The target is 5-formyltetrahydrofolate cyclo-ligase from a Limisphaerales bacterium; the sequence shown may be one domain of it.

Target sequence: MVKPDAQPLSKVNLRNFYRRILRALPAKKRERDSVTLCEIISMLDDWRRACVVMLYVAMSDEPDLTPLFLLGVKMGKVCVLPAYIATSDTYCARVVTDLKTQLRRGHLGILEPIASCPIVDPREIDLVLVPGLAFDRRGVRLGRGKGYFDKFLVGLRATKCGVAFNEQVIDTLPADPHDVKMDLLVTPAGVIKFSK

Starting binder, the first working design: MNEFLKKVFELLLKEGLEVITEEFVDEFKKEMKKFAEEMDEEVLLLFMRLYVLIVKAYDKGKFTKENFEELKKLREEFNKYLKKQ

Predicted complex (target, then binder):
């Protein structure tokens, strides 16, 4: 018996696939699951102990962590958001306390902290909440393909927490040797901690 | 926003699943978003936990004994918060 052609899905094909899945999710389900994700993260020891936390400004197809950001600021955490640096093709981390007045669209149309927000040394970050298109059960992350956030994550001491809807989890993703793995993954279904 | 939460607890404890319509879920989310920046951390966390409880009951179409016990715990936490004010 001849096996069907098993073409391994390339990262490009997987990115296109997951973009379509995410855009098909009903907006109300994304909103509800986003609050569930915030509540689960708020109960993690990694969150409770973190003094400096990096979050992200959600794109329309990413979990919206606005309630968690607000909670972090109210708890007295130093909450940082990524800002793109064109000269190095990577992100820096800037302190944000007010999402209404301290964000502007950057060159790529993504909301970023304004330049007056103080920069934090990435080595001070305790926890990074990491978005992606998909995550697997080994902690491999499929990003959007530009590599800017991946460059930022390299060498960080911070705990790396993937944040995803249930529909973004797959058993195995293709991984390059230099891909940064997550330390844990949070979905509306719960928390997956990966081995150290 | 304290009066909104008092009303929500009263309705849920009295009527349970029957009050949990899609419109109720949407209105609760709207109120949480509306006041999120004004709330202190304790109330914001309580809002999120109550929202998740409401959504779970809505999605399953039932209000379990576990949901009811969690609701009572959340109301106790809210009452303690009000006494501190």
């Amino acid at each position: 018996m001849v096996k069907p052609d098993a073409q391994p899905l390339s990262k490009v094909n997987l990115r296109n696939f997951y973009r379509r899945i995410l855009r098909a999710l009903p907006a109300k389900k994304r909103e509800r699951d986003s609050v569930t994700l915030c509540e689960i993260i708020s109960m993690l020891d990694d969150w409770r102990r973190a003094c400096v936390v990096m979050l992200y400004v959600a794109m329309s197809d990413e979990p919206d962590l606005t309630p968690l950001f607000l909670l972090g600021v109210k708890m007295g955490k130093v909450c940082v958001l990524p800002a793109y640096i064109a000269t190095s093709d990577t992100y820096c981390a800037r302190v944000v306390t007010d999402l209404k007045t301290q964000l502007r669209r950057g060159h790529l149309g993504i909301l970023e902290p304004i330049a007056s927000c103080p920069i934090v040394d990435p080595r001070e970050i305790d926890l990074v909440l990491v978005p992606g298109l998909a995550f697997d059960r080994r902690g491999v992350r499929l990003g959007r393909g530009k590599g800017y956030f991946d460059k930022f994550l390299v060498g960080l001491r911070a705990t790396k927490c993937g944040v995803a809807f249930n529909e973004q989890v797959i058993d195995t993703l293709p991984a390059d040797p230099h891909d940064v793995k997550m330390d844990l993954l949070v979905t509306p279904a719960g928390v997956i901690k990966f081995s150290k | 926003m304290n009066e909104f939460l008092k009303k929500v607890f009263e309705l849920l404890l009295k009527e349970g699943l029957e009050v949990i319509t899609e419109e109720f879920v949407d209105e609760f989310k709207k109120e949480m978003k509306k006041f999120a920046e004004e709330m202190d951390e304790e109330v914001l966390l309580l809002f999120m936990r109550l929202y998740v409880l409401i959504v779970k009951a809505y999605d399953k179409g039932k209000f379990t004994k576990e949901n009811f016990e969690e609701l009572k715990k959340l109301r106790e936490e809210f009452n303690k918060y009000l006494k501190k004010q």

Every structure here is a computed model, and the direction of each change in binding is likewise a computer prediction that no measurement has confirmed.

I'm planning to introduce Glu41 to Lys on the binder's third helix, where Glu41 lies against the target's Lys74 and Met75. What happens to binding? It is predicted to decrease, so the working design keeps Glu41. Lys41 still reaches Lys74 and Met75, while elsewhere the binder's Glu22 loses its salt bridge with the target's Arg32. The likely reason is charge: the mutation puts a positive side chain beside the positive Lys74.

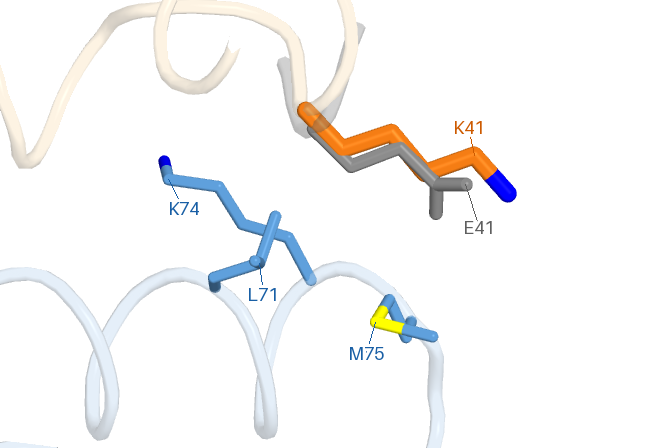
Glu41 to Lys, with the old side chain in gray, the new one in orange and the target's Leu71, Lys74 and Met75 in blue. Dashes in these pictures mark polar contacts in a single prediction; the text counts only contacts that most of the models share.

Answer with up, down, or flat: how does Tyr51 to Lys affect binding? Tyr51 is also on helix 3, and its ring rests on the target's Arg32 and Val35. Down, and by a large margin in the prediction; Tyr51 stays. The model of this mutant is too uncertain for its contacts to be read. A plausible reason is that Lys swaps an aromatic ring for a positive charge close to Arg32, which is positive too, and offers less to the nonpolar Val35.

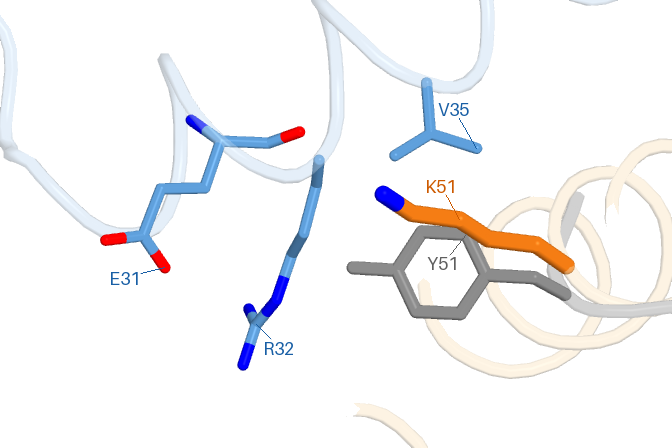
Tyr51 to Lys, laid onto the earlier design's pose, with the target's Glu31, Arg32 and Val35.

Would Ala36 to Phe together with Glu41 to Met likely compromise the hold of the binder on the target? Ala36, near the end of helix 2, gives a backbone hydrogen bond to the target's Lys74, and Glu41 touches Lys74 and Met75. Yes, the hold is predicted to be badly compromised, and neither mutation is kept. No trustworthy arrangement of the complex emerges, so there are no new contacts to describe. Phe36 may simply be too large for its place, but the two mutations came together and the blame can't be divided.

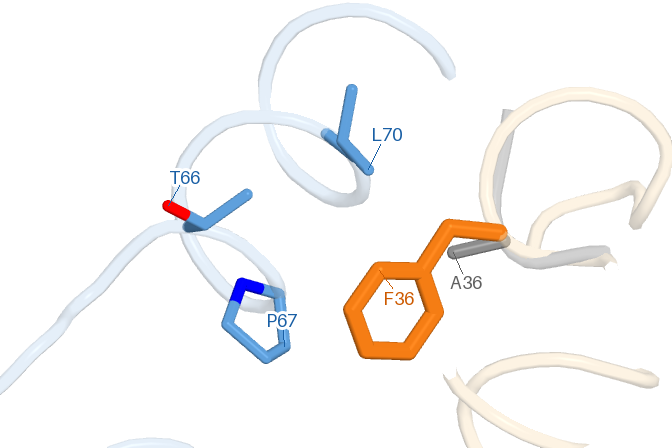
Ala36 to Phe, with the target's Thr66, Pro67 and Leu70.

I hope you don't mind my asking, but does Glu41 to Arg reduce how well the binder holds onto the target? The working design still has Glu41 against Lys74 and Met75. Yes, the predicted hold is reduced, and Glu41 stays. Arg41 touches the same two target residues, but the binder's Met48 loses Pro67 and its Val52 loses Val35. As with Lys at this position, the probable trouble is a positive charge set next to Lys74.

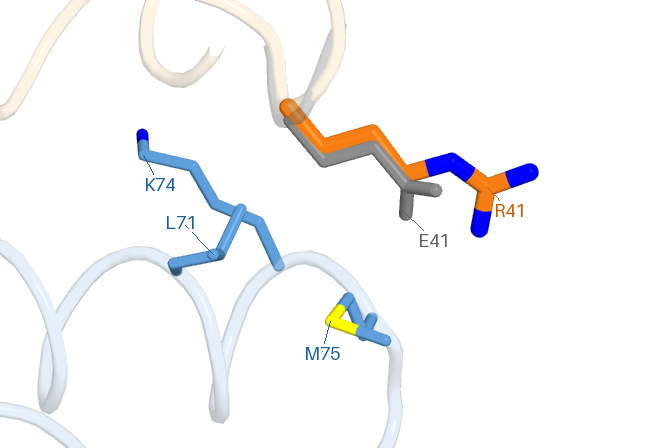
Glu41 to Arg, with the target's Leu71, Lys74 and Met75.

Suppose the next mutation is Asp26 to Tyr. Asp26 sits on helix 2 and forms salt bridges with the target's Lys28 and Arg32. What happens to binding? It is predicted to decrease sharply, so Asp26 remains. Tyr26 finds no lasting contact with the target, and Glu22 also loses its salt bridge with Arg32. The binder's Tyr58 does come to rest on Arg32, but that doesn't make up the difference. The likely reason is that a negative charge facing two positive residues has been replaced by a neutral ring.

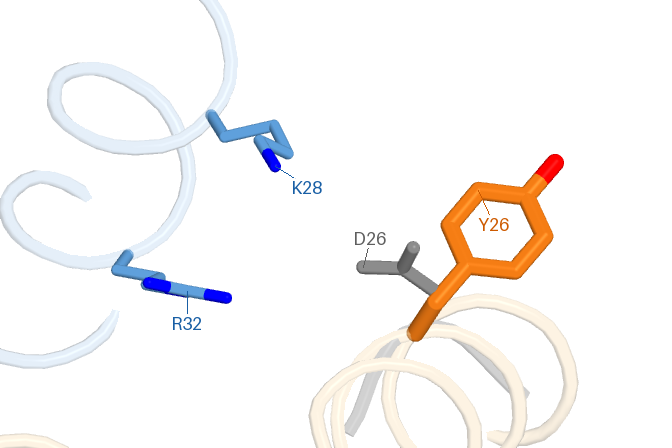
Asp26 to Tyr, with the target's Lys28 and Arg32.

Up, down, or flat: how does Val55 to His affect binding? Val55, toward the end of helix 3, makes a nonpolar contact with the target's Arg32. Down, according to the prediction, and Val55 stays. This one is instructive, because the new side chain gains contacts: His55 hydrogen-bonds to the backbone of Arg32 and to Thr36, and the binder's Asp59 forms a salt bridge with Arg32. Yet Glu22 and Asp26 both lose their salt bridges with that same arginine. Perhaps the new polar contacts don't repay those losses.

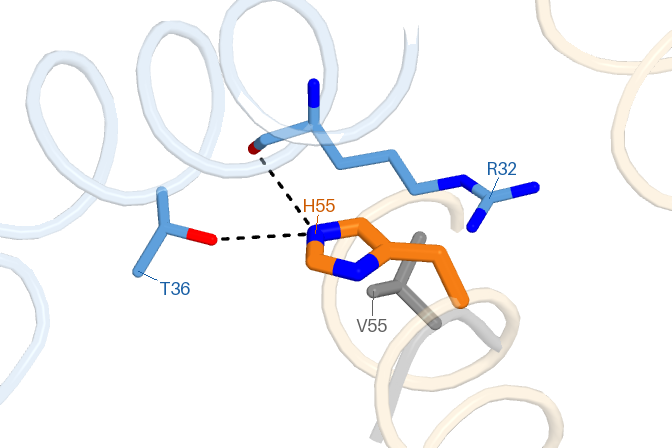
Val55 to His, with the target's Arg32 and Thr36.

Would Glu41 to Ala likely compromise the hold? In the working design, Glu41 still lies along Lys74 and Met75, and Ala is far smaller and uncharged. Unlikely; the hold is predicted to tighten, and Ala41 joins the working design. Ala41 touches only Lys74, so the gain comes with fewer contacts, not more. The contacts don't explain it fully. One inference is that Glu41, despite its suitable charge, was a poor fit here, and that a small side chain suits this spot better.

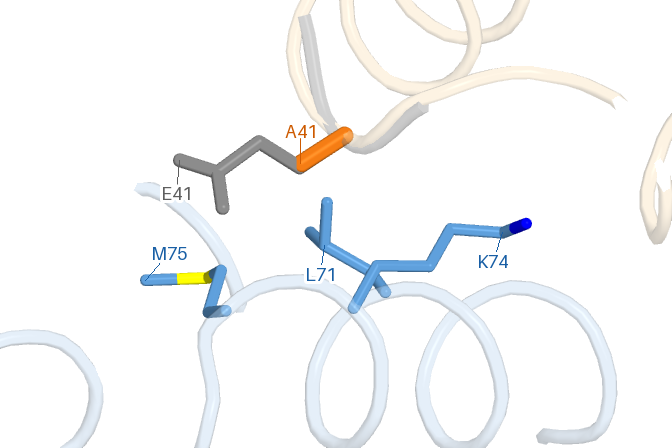
Glu41 to Ala, with the target's Leu71, Lys74 and Met75.

If I may ask, does Ala41 to Gln, made together with Arg49 to Phe, reduce how well the binder holds on? Ala41 touches Lys74, while Arg49, further along helix 3, lies against the target's Glu39 and Met43. Yes, the hold is predicted to be greatly reduced, and both mutations are dropped. The modelled complex is again too unsure to yield contacts. Phe49 gives up a positive charge near the negative Glu39, which may matter, but Gln41 changed at the same time and neither was tried alone.

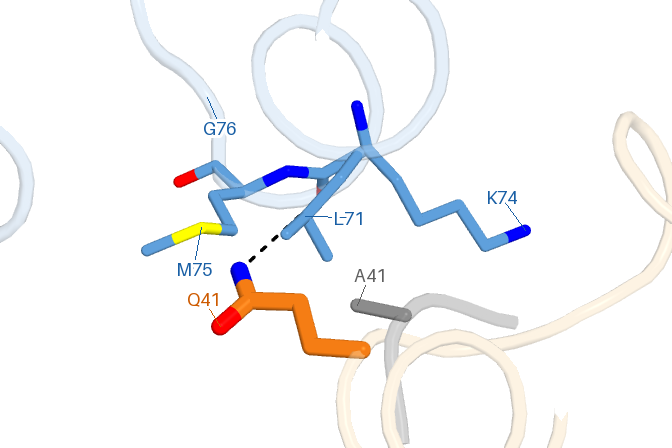
Ala41 to Gln, with the target's Leu71, Lys74, Met75 and Gly76.

Now take Ala36 to Ile with Tyr51 to Phe. Ala36 offers its backbone hydrogen bond to Lys74, and Tyr51 rests on Arg32 and Val35. What happens to binding? It is predicted to increase, and the working design now carries Ile36 and Phe51 as well as Ala41. Ile36 keeps the backbone hydrogen bond and adds contacts with the target's Pro67 and Leu70; Phe51 touches the same residues Tyr51 did. The added nonpolar contact at Ile36 is a likely contributor, though the pair was never separated.

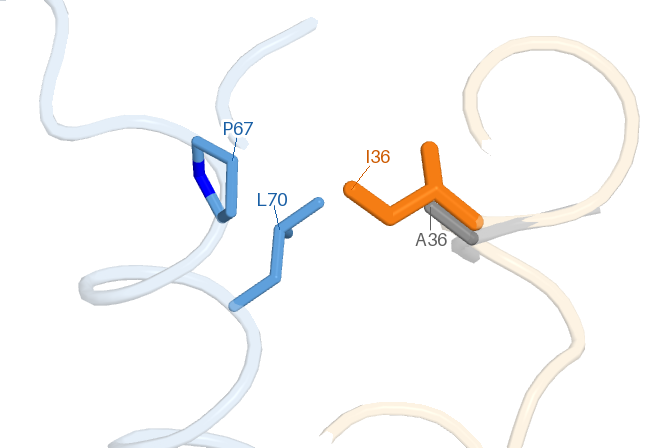
Ala36 to Ile, with the target's Pro67 and Leu70.

How does Val55 to Leu affect binding: up, down, or flat? Val55 still lies against Arg32. Flat, in the prediction, and the working design keeps Val55. Leu55 touches Arg32 just as Val55 did, and no other contact changes. One nonpolar side chain has replaced another of similar character, which probably explains why so little happens.

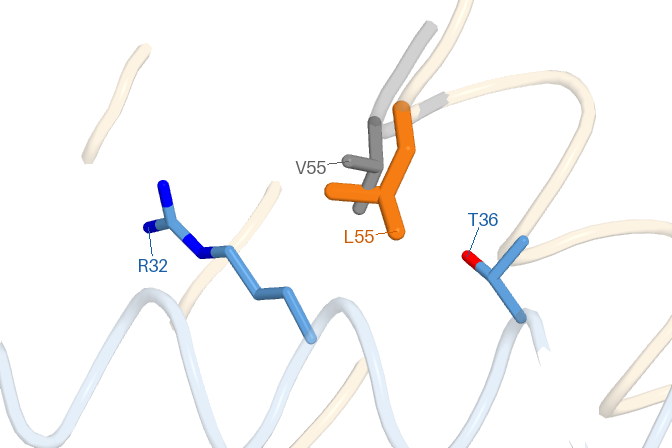
Val55 to Leu, with the target's Arg32 and Thr36.

Is Lys29 to Tyr likely to compromise the binder's hold? Lys29 is on helix 2, and in the working design it lies along the target's Glu31, a residue of opposite charge. Unlikely; the hold is predicted to become tighter, and Tyr29 is carried forward. Tyr29 still touches Glu31 and also reaches Val35, while Asp26 gains a closer contact with Lys28. The likely reason is that an aromatic ring covers the nonpolar Val35 better than a charged lysine does.

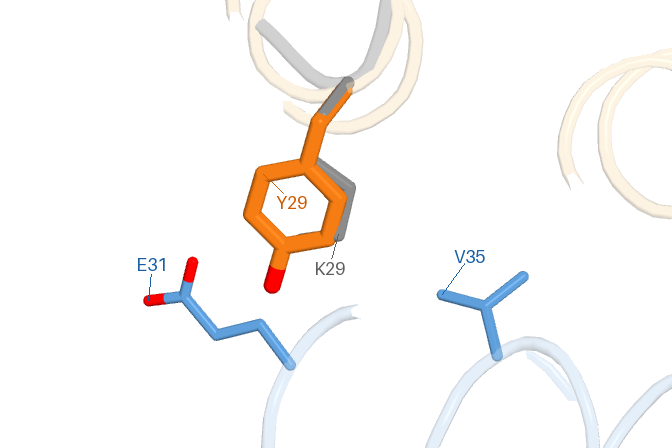
Lys29 to Tyr, with the target's Glu31 and Val35.

Does swapping two charges, Lys14 to Glu and Glu15 to Lys, reduce the binder's grip, if you don't mind my asking? Both residues are on helix 1, and neither has a lasting contact with the target. No, the hold is predicted to be unaffected, and the working design is unchanged. Glu14 and Lys15 don't reach the target either, though the binder's Leu45 loses its contact with Met43. Distance from the interface, with no change in total charge, probably accounts for the result.

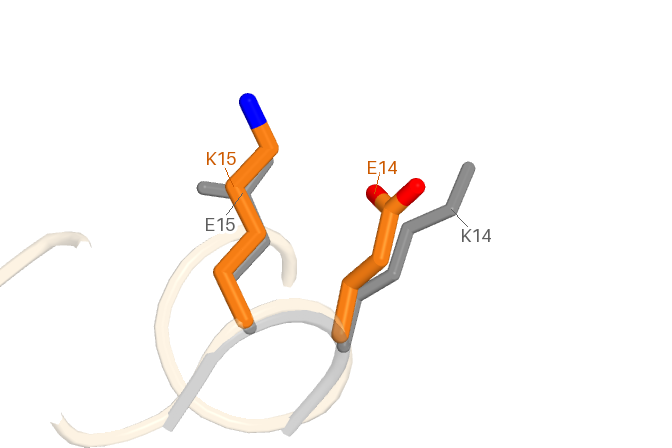
Lys14 to Glu and Glu15 to Lys; no target residue is close enough to be drawn.

I'm now introducing Val25 to Ile along with Val55 to Leu. Val25 is on helix 2, Val55 on helix 3, and both touch Arg32. What happens to binding? The prediction has it staying put, so both valines remain. Ile25 and Leu55 still touch Arg32. Around them, Leu45 gains Leu71, Glu22 loses its salt bridge with Lys28, and Met32 loses Val35. Since the nonpolar character at both positions is preserved, a small effect is reasonable.

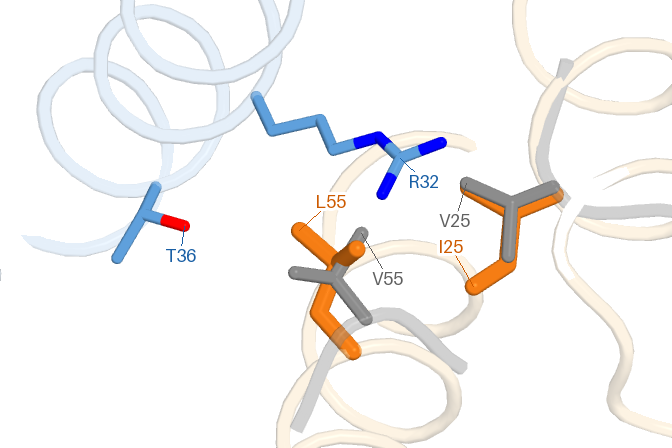
Val25 to Ile and Val55 to Leu, with the target's Arg32 and Thr36.

Up, down, or flat for Val25 to Ile with Met32 to Phe? Val25 touches Arg32, and Met32, further along helix 2, touches Val35. Flat, as predicted, and neither mutation is adopted. Ile25 keeps Arg32, while Phe32 leaves Val35 for Pro67. Glu22 again loses its salt bridge with Lys28. Phe32 seems to exchange one nonpolar neighbor for another, which may be why nothing is gained overall.

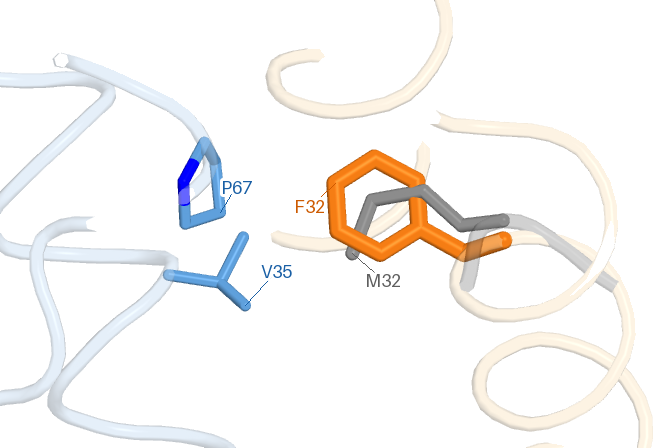
Met32 to Phe, with the target's Val35 and Pro67.

Would Val43 to Leu likely compromise the hold? Val43 is on helix 3 but has no steady contact with the target. Unlikely; the hold is predicted to stay the same, and Val43 is kept. Leu43 makes no lasting contact either, although Val52 loses its touch on Val35. A modest change of size away from the target probably has little to act on.

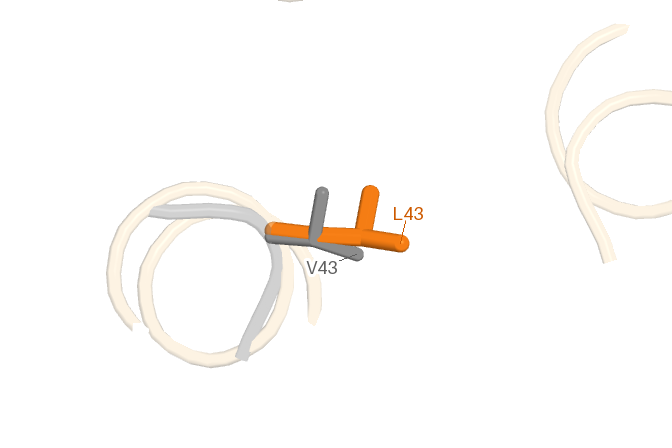
Val43 to Leu; no target residue is close enough to be drawn.

May I ask whether Phe47 to Tyr, paired with Lys80 to Glu, weakens the hold? Phe47 is on helix 3 and Lys80 on helix 4, and neither touches the target steadily. No, the predicted hold is unaffected, and the working design stands. Tyr47 and Glu80 remain out of contact, and nothing else at the interface shifts, which fits the flat result.

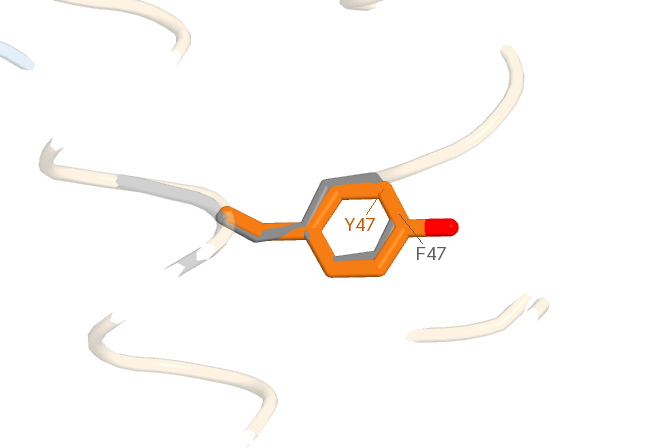
Phe47 to Tyr; no target residue is close enough to be drawn.

What happens to binding when Val25 to Ile is made alone? Val25 touches Arg32. Binding is predicted to stay put, and Val25 remains. Ile25 keeps that contact; Glu37 gains a salt bridge with the target's Lys100, while Glu22 loses its own with Lys28. One salt bridge appears as another goes, and the side chain at position 25 stays nonpolar, so a balance is plausible.

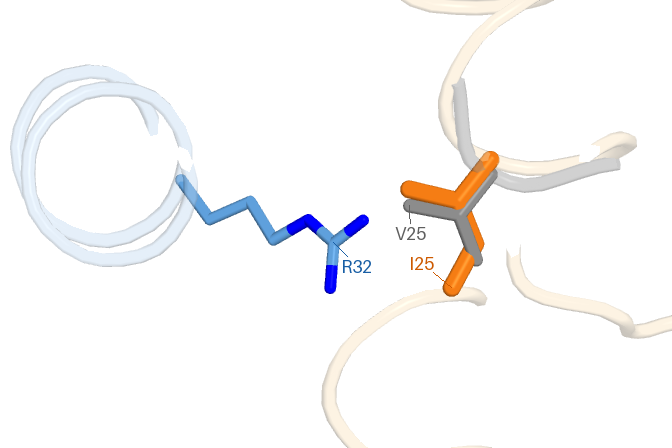
Val25 to Ile, with the target's Arg32.

Up, down, or flat: how does Met39 to Trp with Phe51 to Met affect binding? Met39, in the loop between helices 2 and 3, gives a backbone hydrogen bond to Lys74; Phe51 rests on Arg32 and Val35. Down, the prediction says, and neither is kept. Trp39 retains the hydrogen bond, but Met51 touches only Val35. Glu37 gains a salt bridge with Lys100, while Glu22 loses Arg32, Arg49 loses Met43 and Val52 loses Val35. Losing the ring at position 51 may contribute, though Trp39 can't be ruled out.

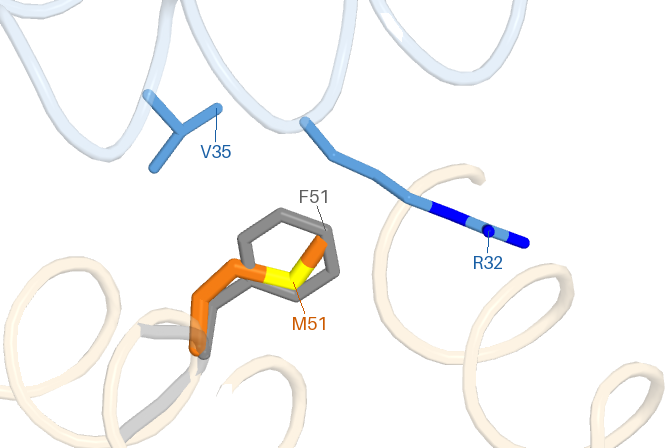
Phe51 to Met, with the target's Arg32 and Val35.

The best design overall is therefore the one that carries Tyr29, Ile36, Ala41 and Phe51, and it is predicted to bind far better than the starting binder.

Final binder: MNEFLKKVFELLLKEGLEVITEEFVDEFYKEMKKFIEEMDAEVLLLFMRLFVLIVKAYDKGKFTKENFEELKKLREEFNKYLKKQ

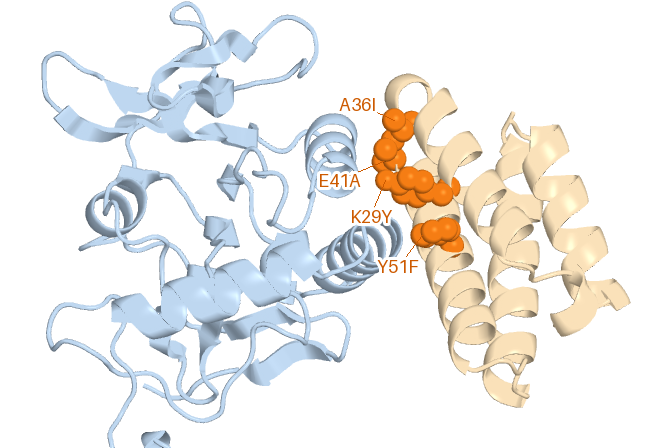
The whole final complex, with the target in pale blue, the binder in pale orange and the side chains that differ from the start as orange spheres.

What does this target want from a binder? The predictions favor an acid at position 26, facing the target's Lys28 and Arg32, and in the final model Glu22 serves the same pair. They favor an aromatic ring at 29, over Glu31 and Val35. At 51 they favor Tyr or Phe: Lys there is predicted to be far worse, and Met did poorly, though only alongside Trp39. Ile at 36 looks helpful against Pro67 and Leu70, but it arrived with Phe51; Phe at 36 failed only in company with Met41.

Beside Lys74, position 41 favors small, uncharged Ala over Glu, and Lys or Arg should be avoided. Positions 25 and 55 ask for a nonpolar side chain against Arg32: Val and Ile are predicted equal at 25, as are Val and Leu at 55, whereas His at 55 costs binding despite its new hydrogen bonds. Arg49 is best left near Glu39, though its replacement was tested only with Gln41. Changes away from the target, at 14, 15, 43, 47 and 80, are predicted to matter little.